Mutating an antibody Fv against ribosomal protein S8

The target is 30S ribosomal protein S8 from a Micrarchaeota archaeon, its residues written without a prefix: MSVDPFAEVVNQIKTSARVGKREIILKRNNRLIRNVLNVLKEEGYIQGFELIGDGYLQMLKVTLIPERIREFQVVNPRTPVKYLEIIQKEMQYLPSYVEGILILTTPKGVMSNRKAKELKIGGRIIAYIF

The starting Fv, with heavy (H:) and light (L:) residues numbered sequentially along each chain: VH: EVQLQQSGPELVKPGASVKMSCKASGYTFNNDWNHWVKQKPGQGLEWIGYIILGFGITKYNEKFKGKATLTSDKSSSTAYMELSSLTSEDSAVYYCARGATLEYWGQGTLVTVSA VL: DIVMTQSPATLSVTPGDRVSLSCRASQSIIGQIHWYRQKSHESPRLLIKYATLLMSGIPSRFSGSGSGSDFTLSINSVEPEDVGVYYCQNDQYSPYTFGSGTKLEIK

Predicted structure:
């Protein structure tokens, strides 16, 4: 049965980090997943990711920082948020003002709540991590 | 505004070591990447490696393993790079850069290795 | 190591020209490419990350595009302040590698 590939990746990262794995292989590889991984790298939840495999079946090897990942969840349905509402949503999903990030899709790309506030833009919340 | 201040220029003899610093100010680094980049005069940029402050996680370009050693002091928001066994090929400007995508750059540290 | 090939090596233009700077990776990458400008006697400055994302404070005349192994930085109306050397950089694979640069100069 087809599961949302993004939700599958989020769950795999969360569960792998809980058992202390530092390297995992994601069988799902699409633009949304890669854009989210870039945000995770920028915010220090992963060291990075690499393409592996050959031909048409390219997977992603992700190097986690498992001690940084306590929780990682998709937000379904994806929740619209205006720029000025981001702080309210932080309080809803994150354990404190200074811990964790919301991951948003925006007209300027996938980014964290911190970057969205810097750019003064809203979007849709798709996940959170702390 | 993030600002990176690097230590001053170094004139050293072949075979010596030099240790340079890169201190960040202007905000708190929770997930702080520090990269080092070499640029010989009139030439392009060559990535040396990074350290993630607070965790001590490093990654080196294989070319610089044994040459460069990256350390940090999280409490002072300072990253360090030590270059050992210096030769004339090590004469360059060495930049530090902060952020996973090298977003903020220091002013560079000129290292001159002269016999 | 991924080789980042930039062309042309030097580009001489008149202010107001539209220009395109090319960067080709030696193998396909998935948009893990960043663009920097280095003005004379200055540190590099990040202009565009992840092929297309314009950094805050960078003029909107700058844009990035491309996919796979071929990437382009465009300036839709060059201004004299845009002179410098432009580098592309891969961080998809270790070691991170920079292209050899394209020098942009005014005629």
């Amino acid at each position: 049965m087809s599961v949302d590939p993004f939700a599958e990746v989020v769950n795999q990262i969360k569960t792998s980090a809980r058992v202390g794995k530092r390297e995992i292989i994601l069988k799902r590889n699409n633009r949304l997943i890669r854009n989210v991984l870039n945000v995770l790298k920028e915010e220090g939840y992963i060291q990075g990711f690499e393409l592996i495999g050959d031909g048409y079946l390219q997977m992603l090897k992700v190097t986690l920082i498992p001690e940084r990942i306590r929780e990682f969840q998709v937000v379904n349905p994806r929740t619209p948020v205006k720029y000025l509402e981001i702080i309210q949503k932080e309080m809803q999903y994150l354990p404190s003002y200074v811990e964790g990030i919301l991951i948003l899709t925006t007209p300027k790309g996938v980014m964290s709540n911190r970057k969205a506030k810097e750019l003064k833009i809203g979007g849709r919340i798709i996940a959170y991590i702390f | 505004e993030v600002q990176l201040q690097q230590s001053g220029p170094e004139l050293v003899k072949p075979g010596a070591s030099v240790k340079m610093s890169c201190k960040a100010s202007g905000y708190t680094f929770n997930n702080d990447w520090n990269h080092w980049v070499k640029q010989k005069p009139g030439q392009g940029l060559e990535w040396i490696g990074y350290i993630i402050l607070g965790f001590g996680i490093t990654k080196y370009n294989e070319k610089f393993k044994g040459k460069a050693t990256l350390t940090s002091d999280k409490s002072s928001s300072t990253a360090y790079m030590e270059l050992s066994s210096l030769t004339s090929e090590d004469s360059a400007v060495y930049y530090c850069a902060r952020g996973a995508t090298l977003e903020y750059w220091g002013q560079g540290t000129l290292v001159t290795v002269s016999a | 190591d991924i080789v980042m090939t930039q062309s042309p090596a030097t580009l001489s233009v008149t202010p107001g020209d539209r220009v395109s700077l090319s960067c080709r990776a030696s193998q396909s990458i998935i948009g893990q490419i960043h663009w920097y400008r280095q003005k004379s006697h200055e540190s590099p400055r990040l202009l565009i990350k992840y092929a297309t994302l314009l950094m805050s404070g960078i003029p909107s005349r700058f844009s990035g595009s491309g996919s796979g192994s071929d990437f382009t930085l465009s300036i839709n109306s060059v201004e004299p302040e845009d002179v410098g050397v432009y580098y592309c950089q891969n961080d998809q694979y270790s070691p991170y590698t920079f292209g050899s640069g394209t020098k942009l100069e005014i005629k």

All structures and binding effects here are computed predictions, and none is an experimental finding.

1. Problem: What is the expected affinity change for L:Q32→L? Solution: A large predicted decrease. In CDR-L1, L:Q32 hydrogen-bonds to N38 on a target helix and rests against F49 on a strand. Leucine offers a greasy surface but no amide, so it probably leaves N38 without a partner. The candidate cannot be placed reliably on the target, which makes this an inference from the original contacts.

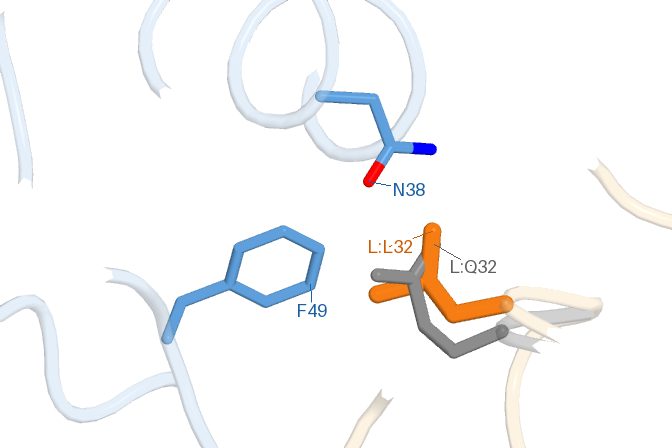
L:Q32→L near N38 and F49, overlaid on the earlier design's pose, with the old side chain gray, the new one orange and target residues blue. In every panel, a dashed line is a polar contact in that particular model; the description keeps to bonds found in a majority of the models.

2. Problem: Should H:Y50→L be considered a downgrade from the current lead, still the starting design? Solution: Yes, a predicted downgrade. The CDR-H2 tyrosine hydrogen-bonds to Q47, whereas the shorter, nonpolar leucine makes no lasting contact. The hydrogen bond from L:Y96 to K41 also disappears. Q47 seems to want a polar group held far enough out to reach it.

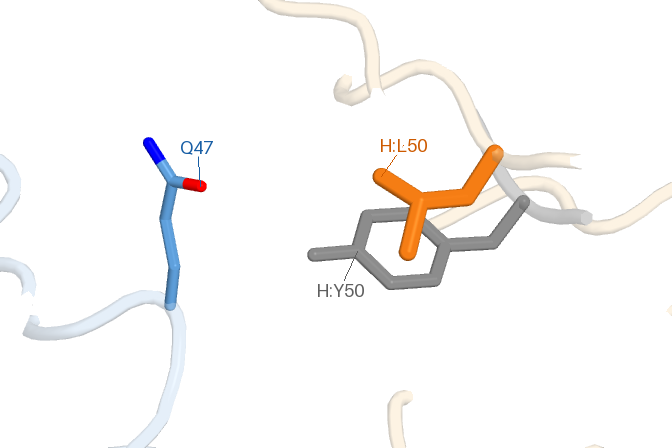
H:Y50→L beside target Q47.

3. Problem: Is L:K49→N harmful or helpful? Solution: Harmful, the prediction suggests. This framework lysine forms a salt bridge with E42, which the short, neutral asparagine only grazes. L:Q92 also loses its hydrogen bond to the F49 backbone. Elsewhere, H:E103 gains a salt bridge with K115 but comes close to the like-charged E118. Losing the positive partner for E42 is the likeliest cause of the decline.

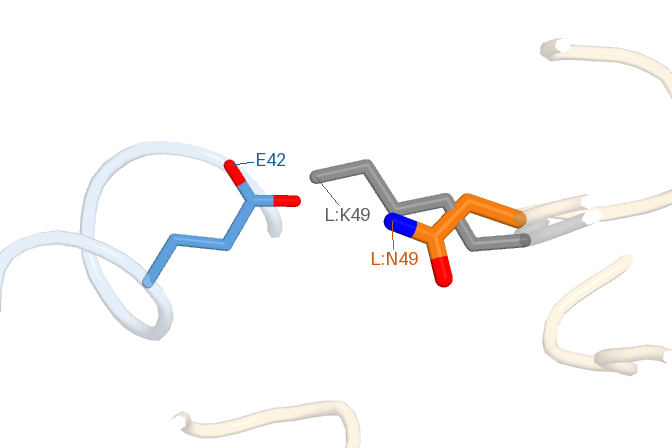
L:K49→N beside target E42.

4. Problem: If we introduced L:I30→F, should we expect the binder to improve? Solution: No, expect a decline. The CDR-L1 isoleucine lies against R34 and L51, and phenylalanine touches the same residues, while the bond between L:Y96 and K41 is lost. The contacts do not clearly explain the result. Possibly the rigid ring fits less comfortably here and adds bulk without finding a new partner.

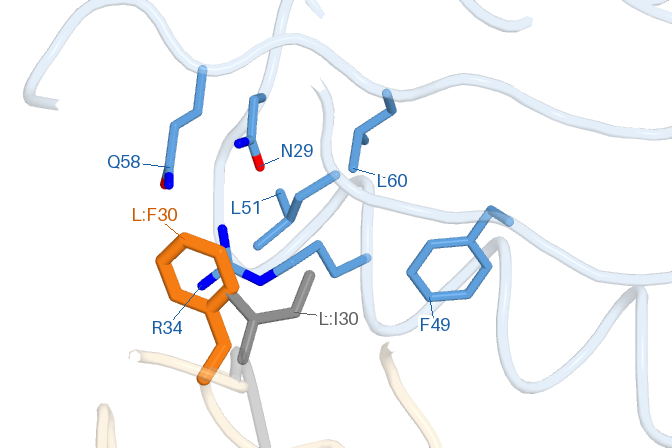
L:I30→F among target residues including R34, F49 and L51.

5. Problem: How does L:L53→F alter the way the binder recognises the target? Solution: Predicted recognition is essentially unchanged. In CDR-L2, leucine only brushes K108, while phenylalanine settles against M111. Aromatic rings pair well with methionine, but this contact brings no net gain. The bond from L:Y96 to K41 vanishes again, this time without an overall penalty, so it is a doubtful explanation for the earlier declines.

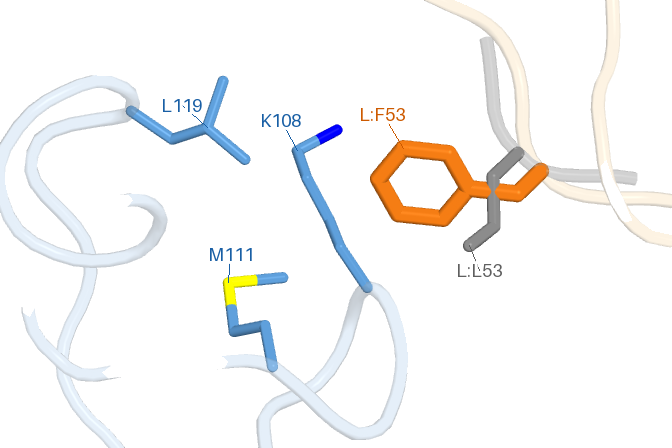
L:L53→F near target K108, M111 and L119.

6. Problem: For binding to the target, is L:I30→L an upgrade or a downgrade? Solution: Neither; a sideways move in the prediction. Leucine keeps the isoleucine's hydrophobic contact with L51 and gives up the one with R34. The side chains are the same size and branch at different carbons, a difference these surroundings seem to tolerate. The mutation is not carried forward.

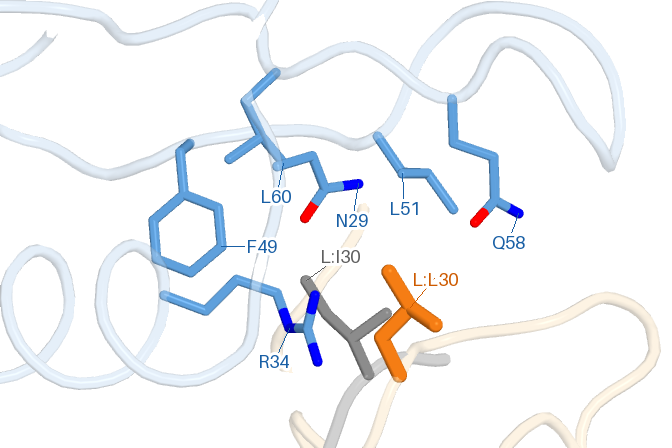
L:I30→L among target residues including R34, F49 and L51.

7. Problem: What affinity change is expected from L:Q32→M? Solution: A large decrease is predicted. Methionine resembles glutamine in length and could plausibly lie against F49, but it cannot reproduce the amide's hydrogen bond to N38. As with leucine, no dependable bound arrangement emerges. Nonpolar replacements of different shapes both fare badly, which points to the polar tip of L:Q32 as the important feature.

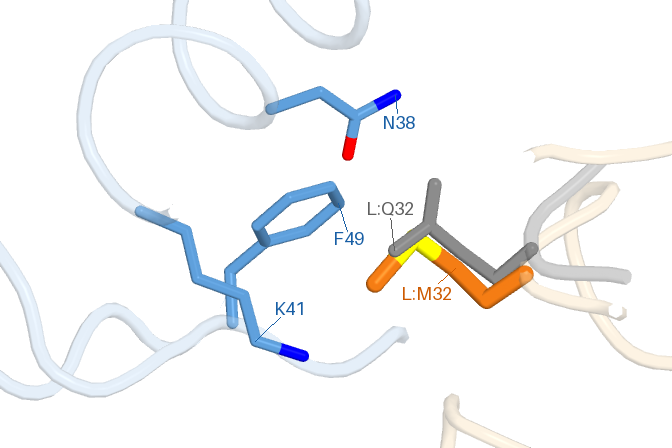
L:Q32→M near target N38, K41 and F49.

8. Problem: Would H:F55→M count as a downgrade from the current lead? Solution: No, essentially a lateral move, as modelled. The CDR-H2 phenylalanine leans on R68. Flexible methionine spreads across I65, E67 and R68, while nearby H:I57 loses touch with Q47. Packing appears to be redistributed without being improved, and an aromatic ring does not seem necessary at this position.

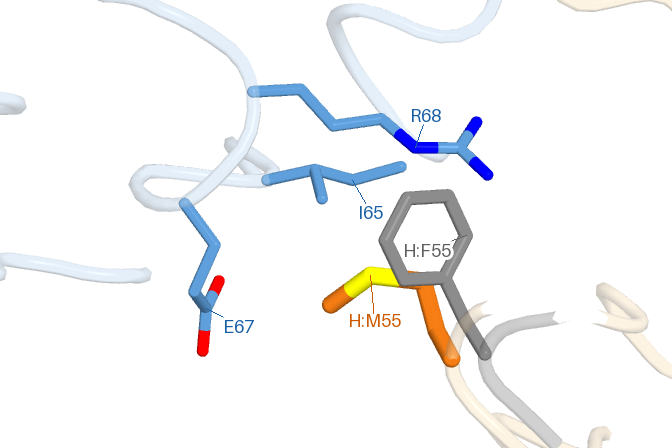
H:F55→M with target I65, E67 and R68.

9. Problem: Does H:N31→L help or harm? Solution: Neither, by the prediction. This CDR-H1 asparagine has no persistent target contact, and leucine finds none either. The bond from L:Y96 to K41 drops out, again at no evident cost. A hydrophobic side chain has little to offer unless it meets a surface to cover.

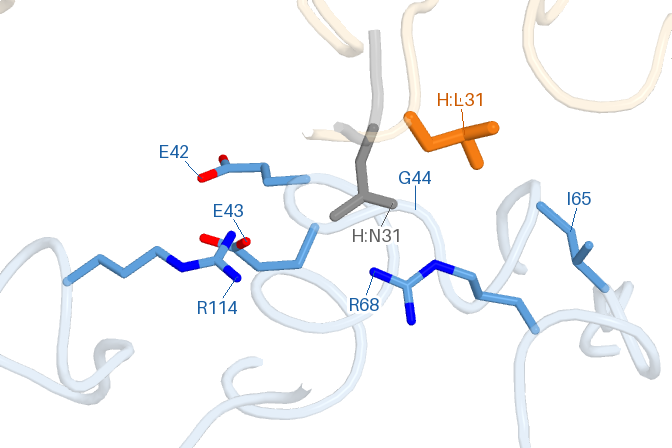
H:N31→L near target residues including E43, R68 and R114.

10. Problem: If we introduced L:Q92→L, should we expect better binding? Solution: Yes, improvement is expected. The CDR-L3 glutamine hydrogen-bonds to the F49 backbone. Leucine gives up that bond and nestles against F49 and L51, nonpolar residues on the same face of a strand. Covering this patch probably outweighs the lost bond, and the gain comes even though L:Y96 releases K41. The same substitution that costs so much at L:Q32 suits these neighbours, and this candidate becomes the current lead.

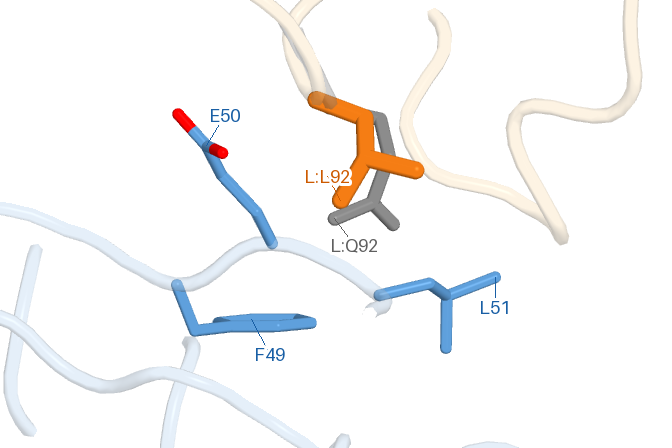
L:Q92→L beside target F49, E50 and L51.

11. Problem: With L:L92 in place, how does L:I30→L alter recognition of the target? Solution: Predicted recognition worsens. As before, leucine keeps L51 and loses R34. Now, however, L:L92 also loses its contact with L51, and a new hydrogen bond from L:Y93 to the L51 backbone does not make up the difference. The two leucines may compete for the same patch, which would explain why a previously neutral mutation now carries a cost.

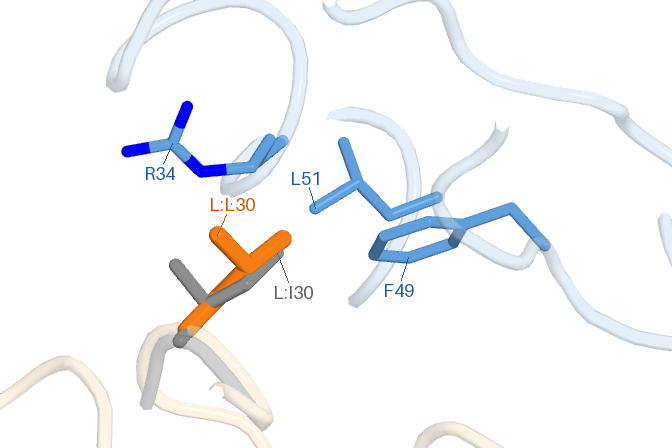
L:I30→L with target R34, F49 and L51.

12. Problem: Is H:F29→Y an upgrade or a downgrade for binding? Solution: Neither; the predicted move is sideways. Phenylalanine and tyrosine at this CDR-H1 position both lie against R114. The ring presumably supplies the contact in each case, and the added hydroxyl picks up no hydrogen bond to the target.

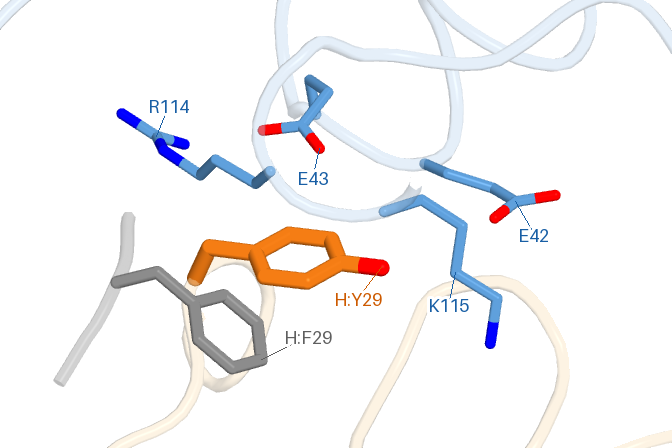
H:F29→Y near target E42, E43, R114 and K115.

13. Problem: What is the expected affinity change for L:Y50→T? Solution: A predicted decrease. This CDR-L2 tyrosine lies across N38 and E42, a helical turn apart, and hydrogen-bonds to E42. Threonine makes only glancing contact with N38. In addition, H:W33 loses its hydrogen bond to the K41 backbone and H:A100 loses contact with E42. Threonine has a hydroxyl too, but apparently holds it too close to the main chain to substitute.

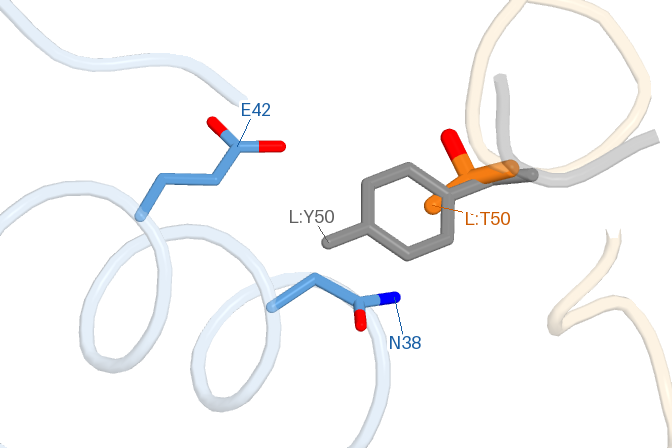
L:Y50→T beside target N38 and E42.

14. Problem: Should L:Y50→V be considered a downgrade from the current lead? Solution: Yes, a modelled downgrade. Valine likewise leaves E42 and scarcely reaches N38. The H:W33 bond to the K41 backbone goes again, and L:K49 ends up near K115, another positive charge. Since small polar and nonpolar residues both fall short, tyrosine's reach and broad ring probably matter, and may help seat the heavy chain too.

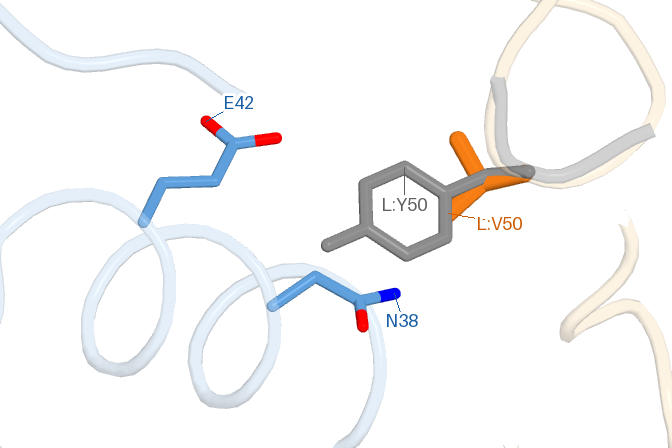
L:Y50→V beside target N38 and E42.

15. Problem: Is L:G31→E harmful or helpful? Solution: Helpful, according to the prediction. The CDR-L1 glycine makes no regular target contact. Glutamate lies along the target's R31 and forms salt bridges with R31 and R34, while L:Y93 gains a hydrogen bond to the L51 backbone. These arginines project from the same side of a helix, so placing a negative charge between them is the likely source of the gain. This candidate, which retains L:L92, becomes the current lead.

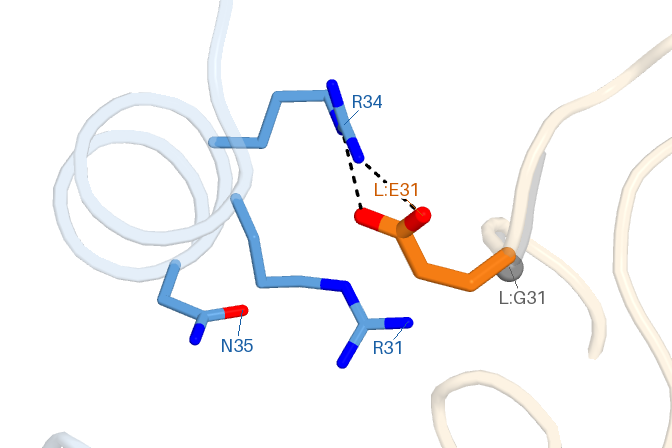
L:G31→E with target R31, R34 and N35.

16. Problem: If we introduced H:A100→E, should we expect the binder to improve? Solution: No, expect a steep decline. The small CDR-H3 alanine sits against K41 and E42. Glutamate might seem a partner for K41, but it also brings bulk and a like charge next to E42, and L:D91 already pairs with that lysine. Crowding and repulsion are both plausible, though the candidate has no trustworthy modelled position from which to tell them apart.

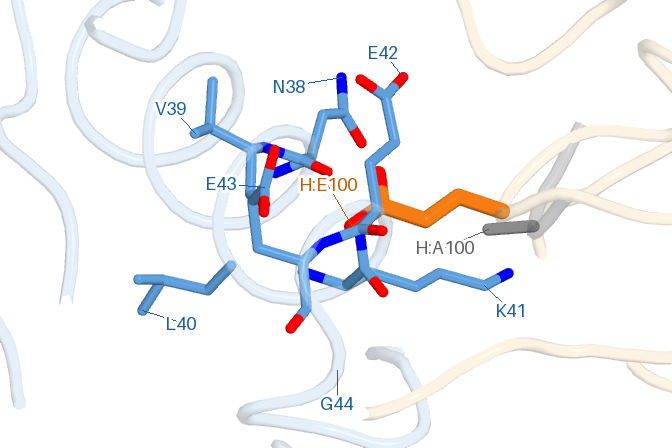
H:A100→E overlaid on the earlier design's pose, near target residues including N38, K41, E42 and E43.

17. Problem: How does H:F55→Y alter the way the binder recognises the target? Solution: Recognition is predicted to stay about the same. In the current lead, the phenylalanine touches I65, E67 and R68. Tyrosine keeps E67 and R68, loses I65 and adds no hydrogen bond. Together with the methionine result, this suggests a forgiving site that accepts several large side chains. The phenylalanine stays.

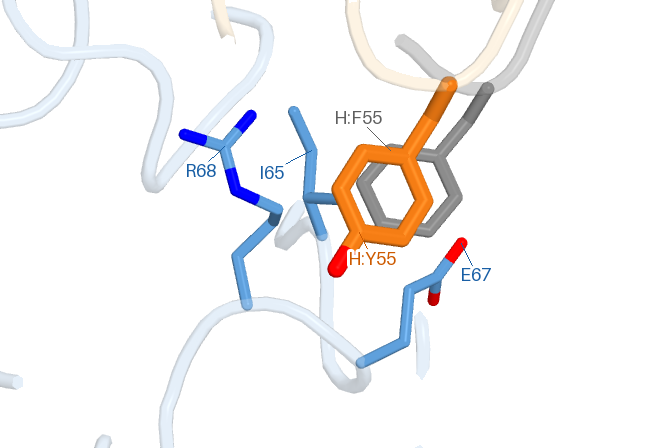
H:F55→Y with target I65, E67 and R68.

The best design overall is candidate 15, which carries L:Q92→L and L:G31→E. It is predicted to bind far better than the starting design, with a confidently modelled interface.

Its sequence is: VH: EVQLQQSGPELVKPGASVKMSCKASGYTFNNDWNHWVKQKPGQGLEWIGYIILGFGITKYNEKFKGKATLTSDKSSSTAYMELSSLTSEDSAVYYCARGATLEYWGQGTLVTVSA VL: DIVMTQSPATLSVTPGDRVSLSCRASQSIIEQIHWYRQKSHESPRLLIKYATLLMSGIPSRFSGSGSGSDFTLSINSVEPEDVGVYYCQNDLYSPYTFGSGTKLEIK

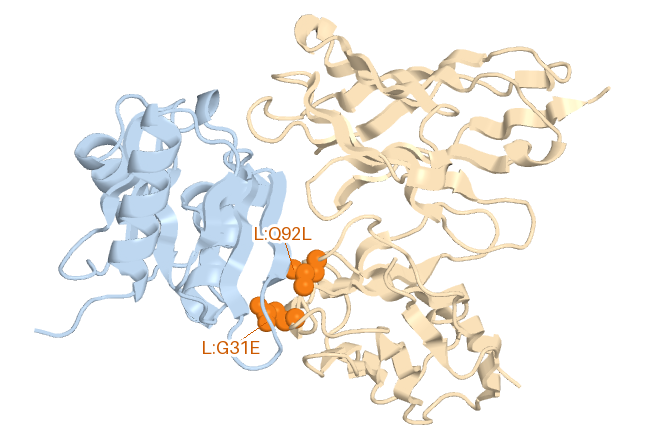
The final complex, with the target pale blue, the binder pale orange and side chains that differ from the start shown as orange spheres.

On this target, the predictions favor close polar and charge matching along the helix bearing N38, K41 and E42. That means an amide at L:32 for N38, a positive charge at L:49 for E42, a tyrosine at L:50 spanning both, and a small residue at H:100. An acidic side chain at L:31 extends the match to R31 and R34. K41 is also held by L:D91 and H:W33, though neither is tested by mutation.

Along the neighbouring strand, the predictions favor a long hydrogen-bonding side chain at H:50 for Q47, and leucine at L:92 to cover F49 and L51, with isoleucine beside it at L:30. The substitutions tried at H:29, H:31, H:55 and L:53 make little difference. They argue against nonpolar replacements at L:32 and glutamate at H:100 most strongly, and also against shortening either tyrosine at position 50, removing the charge at L:49, or putting phenylalanine at L:30. Leucine at L:30 is disfavored too once L:L92 is present, so a neutral mutation deserves a fresh look whenever its neighbours change.